# Reading a nanobody's interface with a winged helix-turn-helix protein

The surface this nanobody covers lies where helices, a strand and nearby loops meet on a winged helix-turn-helix domain-containing protein from Bacillota. It mixes hydrophobic side chains with glutamates and glutamines.

Target: MKRMSKSTQAQRVLEYIEQFGSITQIDAIQDLGVMRLAARIADLRQLGYSICSTTETVKNRYGDTCYVKRYFLHFEEGEAVEG

Starting nanobody: QVQLVESGGGLVQAGGSLRLSCAASGRTYGIFEVGWFRQAPGKEREIVGAIKILMPKSYYADSVRGRVTISRDYAQNTVYLQMNSLKPEDTAVYYCAAASDLSADIPTDPSDYDYWGQGTQVTVSS

Predicted complex (target, then binder):
């Protein structure tokens, strides 16, 4: 089975954010096959991209509150920031 | 596939200014760098300058540094090359080019660019 390189995965994450506005880990798995979104976001930040996040809550099958991040590019002042 | 069309070339006197436009159409997402190149008669195609699309980073060749500026109109998918203090040695066909591979730095070699416009002639008279 063919593995994607880390640079290819980071590129696809950036394209996804450009095209659709934001990305979550679930989006990354389902649409890109990227299992470690946070690592690819770190790779993009190291390249100089200004990627911000917001935290969202979800419930697991047991009713527990879990926290997931939604990442987006920050082009202009007034955009949401990591919180 | 993205298509690139340059415009704005022409004849200008030395010391004058000219603004070139590069309009993009078709698939415009996934383009990470846009560059301007030029080719004078009998010479190889050379970079003038380039920008990254999704961050504030630019490169300008030494021969034009301080005299040119690349800017982008986000609403119209258009990149501009503003050239000031033009010299006869700036006479060339000017091309815009786009790169679709993510790069740590701005690529400066023509072979790093995947899509090319047809070019626009700039002629600077003395």
């Amino acid at each position: 089975m063919k593995r994607m390189s880390k640079s290819t995965q980071a590129q696809r994450v950036l394209e996804y954010i450009e095209q659709f506005g934001s990305i979550t880990q679930i989006d990354a798995i389902q649409d890109l096959g990227v299992m470690r979104l946070a690592a690819r976001i770190a790779d993009l930040r190291q390249l100089g991209y200004s990627i911000c996040s917001t935290t969202e809550t979800v419930k697991n099958r047991y009713g527990d509150t879990c926290y997931v991040k939604r990442y987006f590019l920050h082009f202009e002042e007034g955009e949401a920031v990591e919180g | 596939q993205v298509q690139l069309v340059e415009s704005g070339g022409g004849l200008v006197q030395a010391g004058g200014s000219l603004r070139l436009s590069c309009a993009a159409s078709g698939r415009t997402y996934g383009i990470f760098e846009v560059g301007w190149f030029r080719q004078a008669p009998g010479k190889e195609r050379e970079i003038v300058g380039a920008i990254k699309i999704l961050m504030p980073k630019s490169y300008y060749a030494d021969s034009v540094r301080g005299r040119v500026t690349i800017s982008r109109d986000y609403a119209q998918n258009t990149v501009y090359l503003q050239m000031n203090s033009l010299k006869p040695e700036d006479t060339a066909v000017y091309y815009c080019a786009a790169a679709s591979d993510l790069s740590a730095d701005i690529p400066t070699d023509p072979s790093d660019y995947d899509y090319w416009g047809q070019g626009t002639q700039v002629t600077v008279s003395s």

Numbering runs sequentially along each chain, without an antibody scheme. All structures and outcomes here are computed, so each verdict comes from modelling rather than an assay. Every candidate is built on, and compared with, the best design so far, called the baseline. Mutated residues always belong to the binder.

## The binder's loops and the target's helical face

The first candidate is Y29P+I31L, in CDR1. Y29 rests on target E18 and Q19, while I31 only grazes E18. Would you keep it, cut it or be indifferent?

Prediction: cut; modelled binding worsens. No reliable pose emerges. Proline removes the aromatic ring and constrains the backbone, though I31L may share the blame.

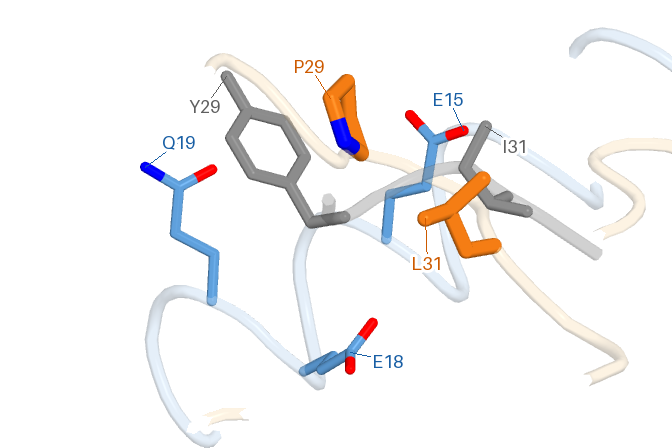
Y29P+I31L beside target E15, E18 and Q19, with old side chains gray, new ones orange and target residues blue. These views use one predicted model apiece and draw its polar contacts as dashes; the text counts only contacts that most of the models share.

D101E+D109G alters two CDR3 aspartates, neither in steady contact with the target. Which way does predicted affinity move?

Prediction: upward, and this becomes the baseline. E101 just brushes target Q11 and G109 makes no lasting contact, so the contacts do not explain the gain.

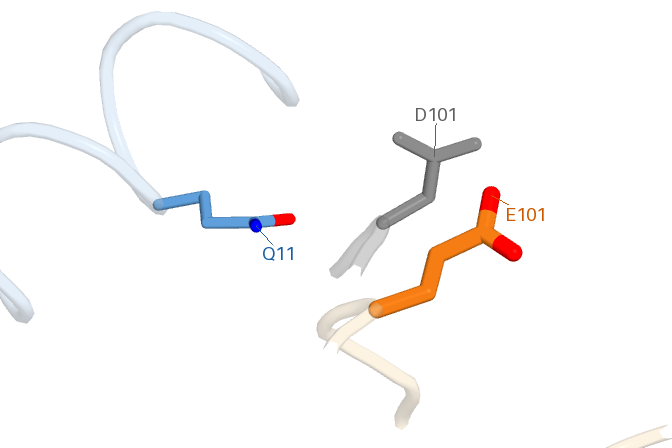
D101E near target Q11.

Y29R+F32M replaces two CDR1 rings: Y29, on target E18 and Q19, and F32, on Q11, L14 and E15. How would modelled engagement change?

Prediction: it weakens sharply. The model cannot place the binder with confidence. Flexible chains may cover this helix less well than flat rings, but the two effects cannot be separated.

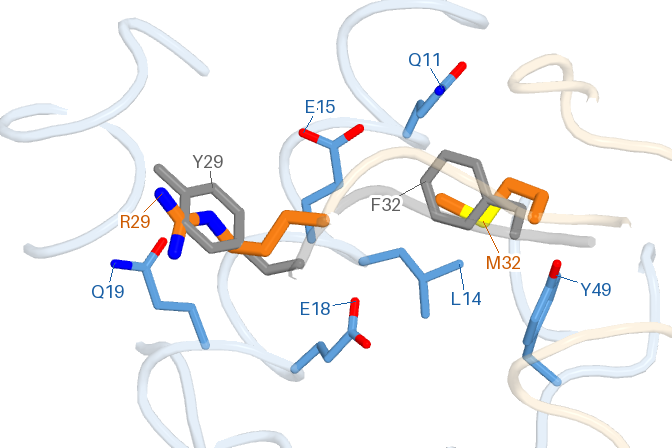
Y29R+F32M with target Q11, L14, E15, E18, Q19 and Y49.

Y29P+L54F changes Y29 along with CDR2's L54, which nestles among target L14, E18, Y49, L73 and F75. How would you characterise the outcome?

Prediction: greatly impaired binding, with no dependable pose. Phenylalanine may crowd that hydrophobic site, although the proline also appeared in an earlier losing pair.

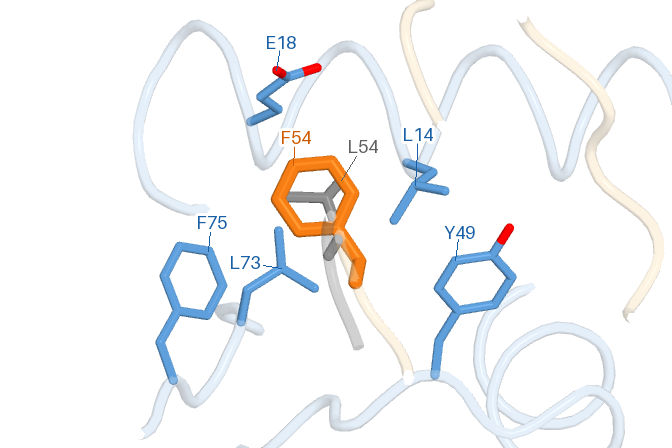
L54F among target L14, E18, Y49, L73 and F75.

In M55I+S100T, CDR2's M55 lies against target G48 and Y49, and CDR3's S100 hydrogen-bonds through its backbone to Q11. Keep, cut or indifferent?

Prediction: keep; computed binding improves, and both mutations join the baseline. Both positions retain their contacts. Binder Y74, in the framework, now packs against and hydrogen-bonds to target E18, while L54 loses that contact. The beta-branched side chains may steady their loops, but neither earns the credit alone.

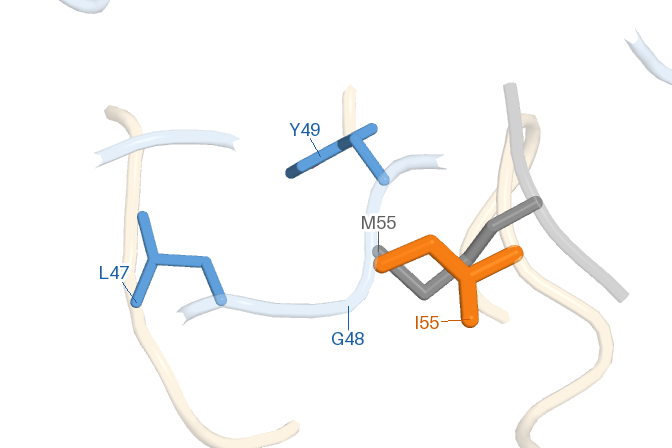
M55I beside target L47, G48 and Y49.

G30D+P56K changes G30, whose backbone hydrogen-bonds to target E18, and P56, which lightly touches V81. Where does predicted affinity go?

Prediction: steeply downward, and the pose becomes uncertain. Aspartate would put negative charge near E18, and losing proline could loosen CDR2; either might be responsible.

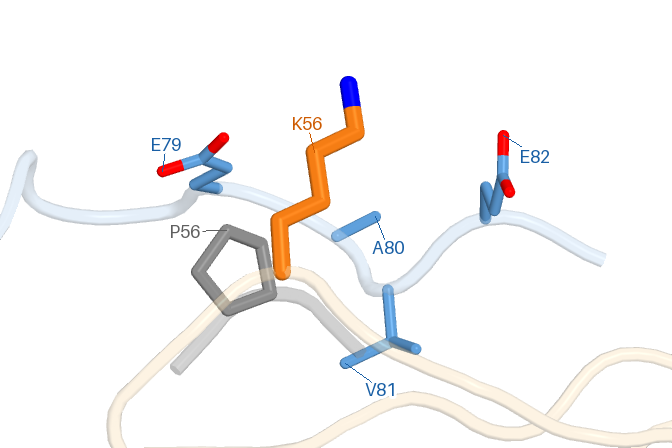
P56K near target E79, A80, V81 and E82.

## The acidic helix and the neighbouring hydrophobic patch

Y29K comes alone. In this baseline, the tyrosine spans target E15, E18 and Q19. What happens to modelled engagement?

Prediction: it weakens. K29 still meets E18 and Q19, but loses E15 and forms no salt bridge. Opposite charge apparently cannot replace the ring's broad coverage.

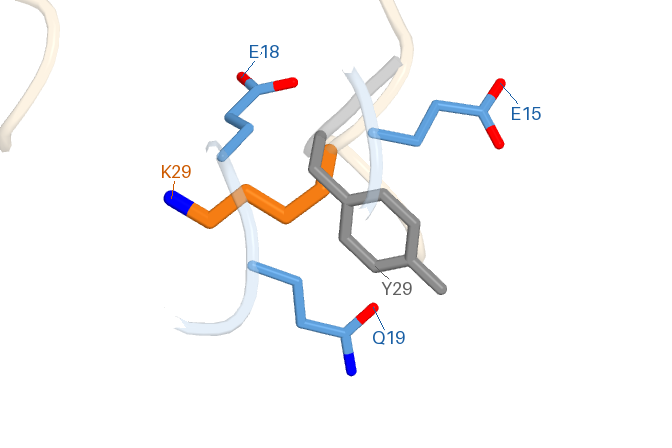
Y29K against target E15, E18 and Q19.

Y29N+L102K changes that tyrosine and CDR3's L102, which packs against target A10, Q11, L47 and Y49 and makes a backbone hydrogen bond to Q11. What outcome do you expect?

Prediction: severely impaired binding, without a trustworthy pose. Burying lysine's charge in a largely hydrophobic patch is probably costly, and the ring at 29 is gone too.

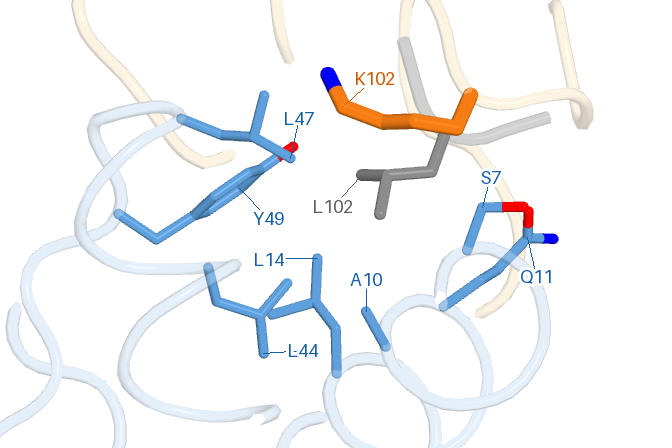
L102K, laid onto the earlier design's pose, near target A10, Q11, L47 and Y49.

R27K+Y29N stays within CDR1, where R27 now only skims target E15 and Y29 covers E15, E18 and Q19. What is your call?

Prediction: cut; modelled binding is much worse. K27 still skims E15. N29 packs against E18 and Q19 and hydrogen-bonds to Q19 and the E15 backbone, but binder G30 loses its bond to E18. New polar bonds seemingly fail to repay the lost ring and backbone bond, though R27K may contribute.

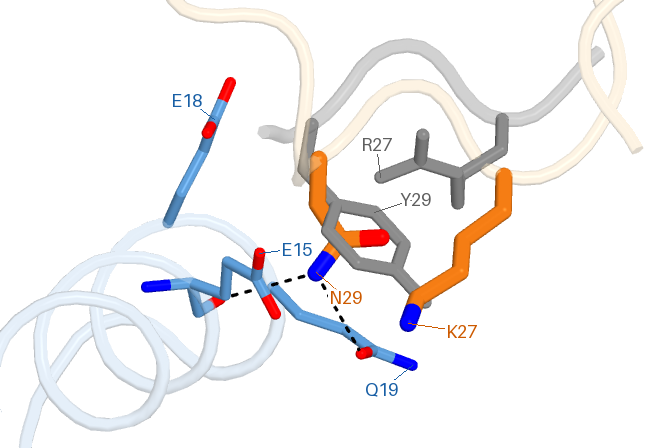
R27K+Y29N beside target E15, E18 and Q19.

## The target's tail and the central interface

S58R replaces a CDR2 serine that hydrogen-bonds to the backbone of E82, in the target's C-terminal tail. Which direction does predicted affinity take?

Prediction: it stays about level, and the baseline stands. R58 makes only glancing contact with E82. General charge attraction may offset the lost hydrogen bond.

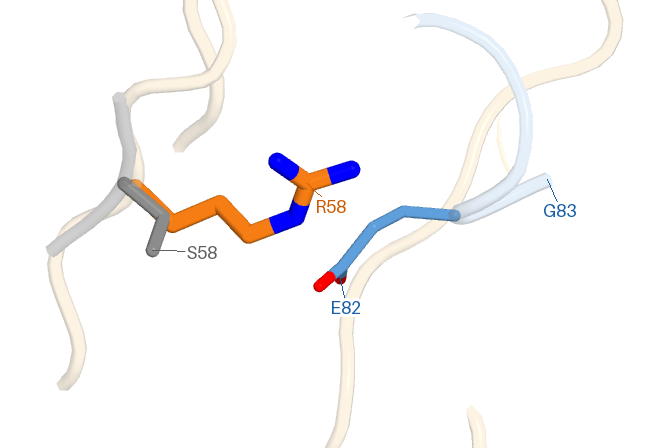
S58R near target E82 and G83.

I55Q+L102N makes two nonpolar residues polar: I55, on target G48 and Y49, and L102, on A10, Q11, L47 and Y49. How does modelled engagement respond?

Prediction: it weakens greatly, leaving no convincing pose. Amides give up favourable bonds to water when buried, which likely suits the surface around target Y49 poorly.

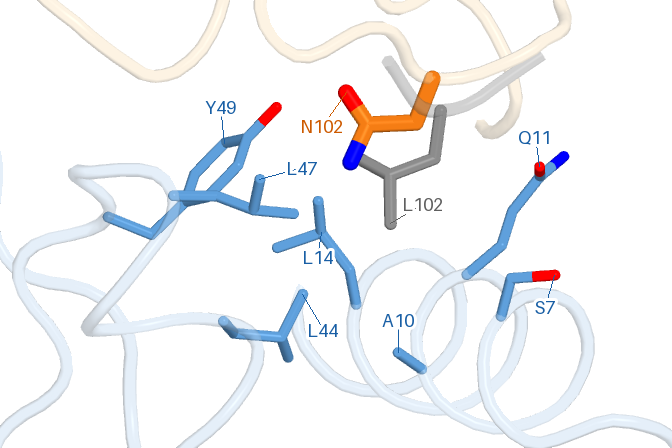
L102N, laid onto the earlier design's pose, near target A10, Q11, L47 and Y49.

Y29H puts a smaller ring where tyrosine covers target E15, E18 and Q19. How would you describe the result?

Prediction: impaired binding. H29 keeps E18 and Q19 but misses E15. Binder L54 regains contact with E18, while G30 loses its hydrogen bond there. Tyrosine's reach, beyond simply being aromatic, appears to matter.

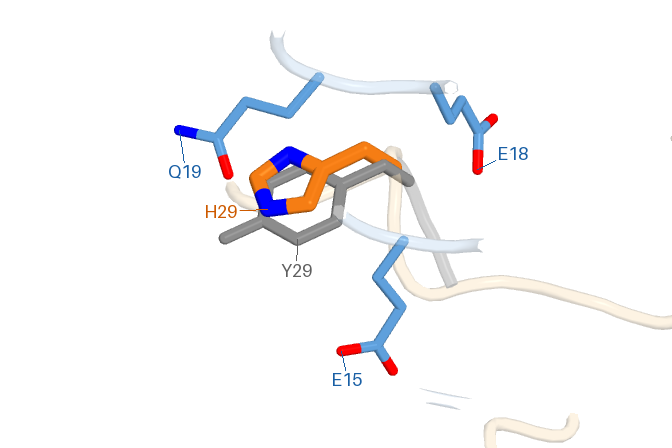
Y29H against target E15, E18 and Q19.

L102F enlarges the hydrophobic side chain that sits among target A10, Q11, L47 and Y49. Keep it, cut it or neither?

Prediction: cut; computed binding falls sharply, and no pose is credible. This single mutation suggests that hydrophobicity is not enough here: the site seems to need leucine's size and shape.

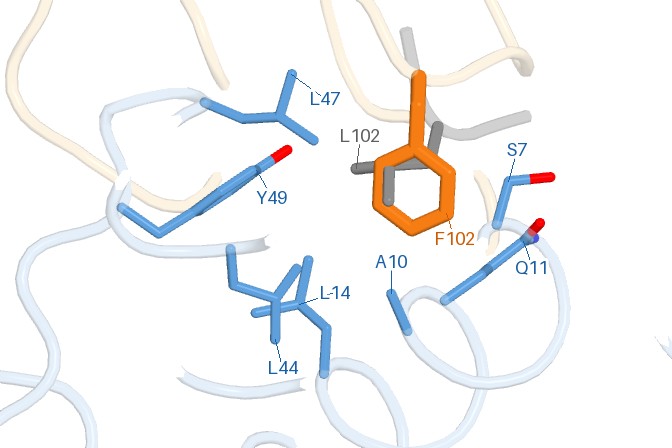
L102F among target A10, Q11, L14, L44, L47 and Y49.

S58E puts an acid in place of the serine bonded to target E82's backbone. Which way does predicted affinity shift?

Prediction: downward. E58 holds no steady contact. Arginine also lost the serine's bond without a clear penalty, so repulsion from the acidic tail is a plausible cause.

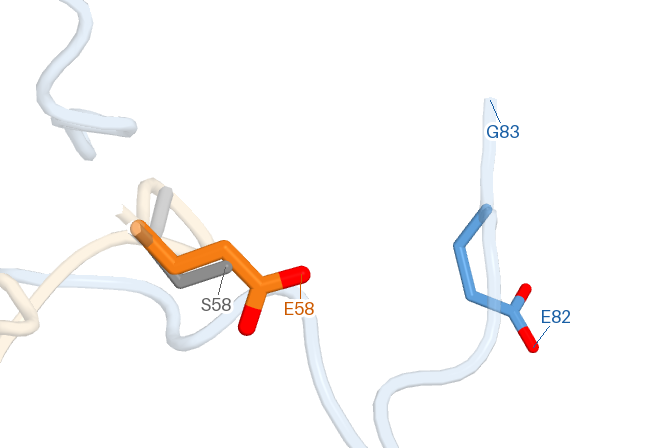
S58E near target E82 and G83.

L54I+S58Y alters L54, currently against target L14, Y49, L73 and F75, and S58, bonded to E82. What does this do to modelled engagement?

Prediction: it weakens markedly. I54 trades L14 for E18, Y58 merely grazes E79, and binder Y74 stops packing against E18. Isoleucine's different branching may spoil the fit, but the lost tail contact could matter as well.

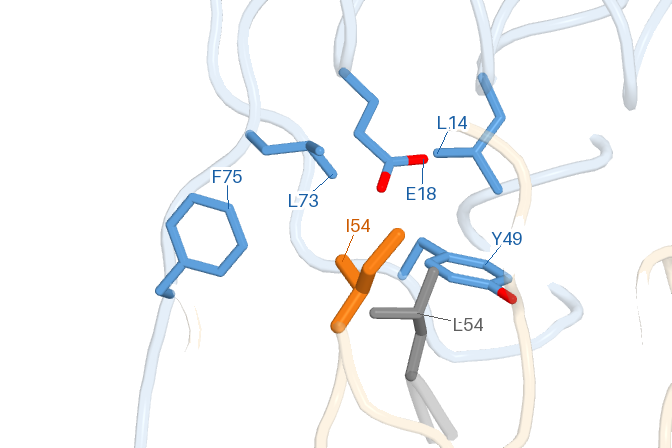
L54I among target L14, E18, Y49, L73 and F75.

Y29K+L102Y removes the ring over target E15, E18 and Q19, and adds one where leucine meets A10, Q11, L47 and Y49. How do you characterise it?

Prediction: heavily impaired binding, with the pose unresolved. Y29K already loses ground alone, and tyrosine at 102 probably fits badly, much as phenylalanine seems to.

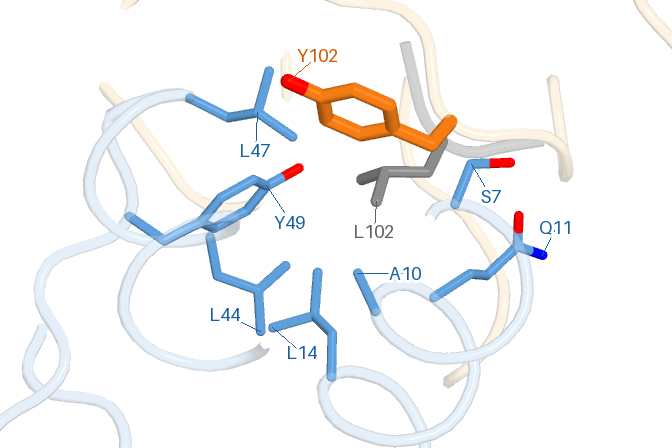
L102Y, laid onto the earlier design's pose, near target A10, Q11, L47 and Y49.

S58V swaps the serine bonded to target E82's backbone for a small, branched, nonpolar residue. Keep, cut or indifferent?

Prediction: keep; modelled binding improves, giving a new baseline. V58 packs against target A80, V81 and E82 and forms a backbone-to-backbone hydrogen bond with V81. Binder Y60 and R65 now meet E82, and L54 regains E18. Valine favours extended backbones, which may help the tail settle along CDR2 like a strand.

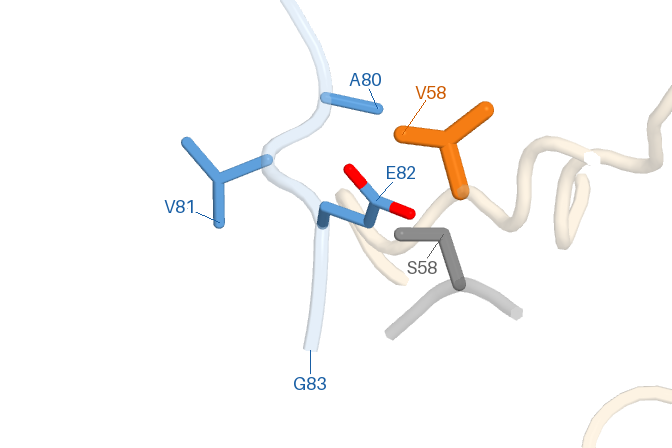
S58V alongside target A80, V81, E82 and G83.

I53T+L102S changes CDR2's I53, which lightly contacts target F75, and L102, seated against A10, Q11, L47 and Y49. Where does predicted affinity head?

Prediction: far downward, with no secure pose. Serine likely leaves leucine's site underfilled, although I53T is never tested separately.

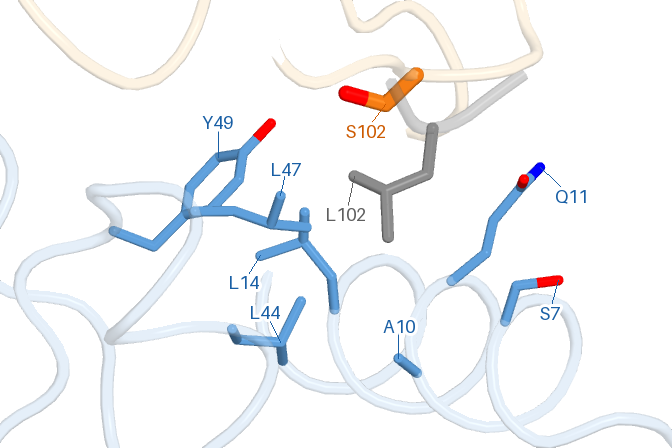
L102S, laid onto the earlier design's pose, near target A10, Q11, L47 and Y49.

## The whole interface

The best design carries M55I+S58V+S100T+D101E+D109G. It is predicted to bind far better than the start, with a confidently modelled interface.

Final nanobody: QVQLVESGGGLVQAGGSLRLSCAASGRTYGIFEVGWFRQAPGKEREIVGAIKILIPKVYYADSVRGRVTISRDYAQNTVYLQMNSLKPEDTAVYYCAAATELSADIPTGPSDYDYWGQGTQVTVSS

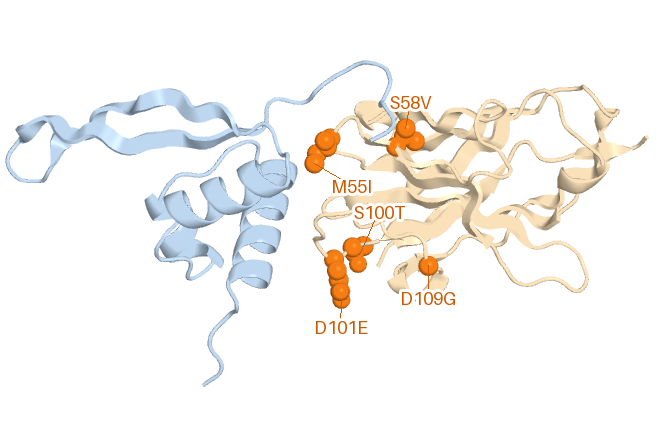
The final complex, with the target pale blue, the binder pale orange and side chains that differ from the start as orange spheres.

The predictions favor a closely fitted hydrophobic core: binder L102 against target A10, Q11, L47 and Y49, L54 against L14, Y49, L73 and F75, and I55 over G48 and Y49. The evidence for leucine is most direct at 102; positions 54 and 55 change only in pairs.

Along the target's acidic helix, they favor tyrosine at binder position 29, with F32 packed nearby and the G30 backbone and Y74 hydrogen-bonded to target E18. At the tail, they favor a small, branched hydrophobic residue at binder position 58, with backbone bonds to target V81 and a salt bridge from binder R65 to E82.

They argue against replacing Y29, against aromatic residues at 102 and against an acid at 58. Polar or charged residues in the hydrophobic core also look unfavourable, though that evidence comes only from paired mutations.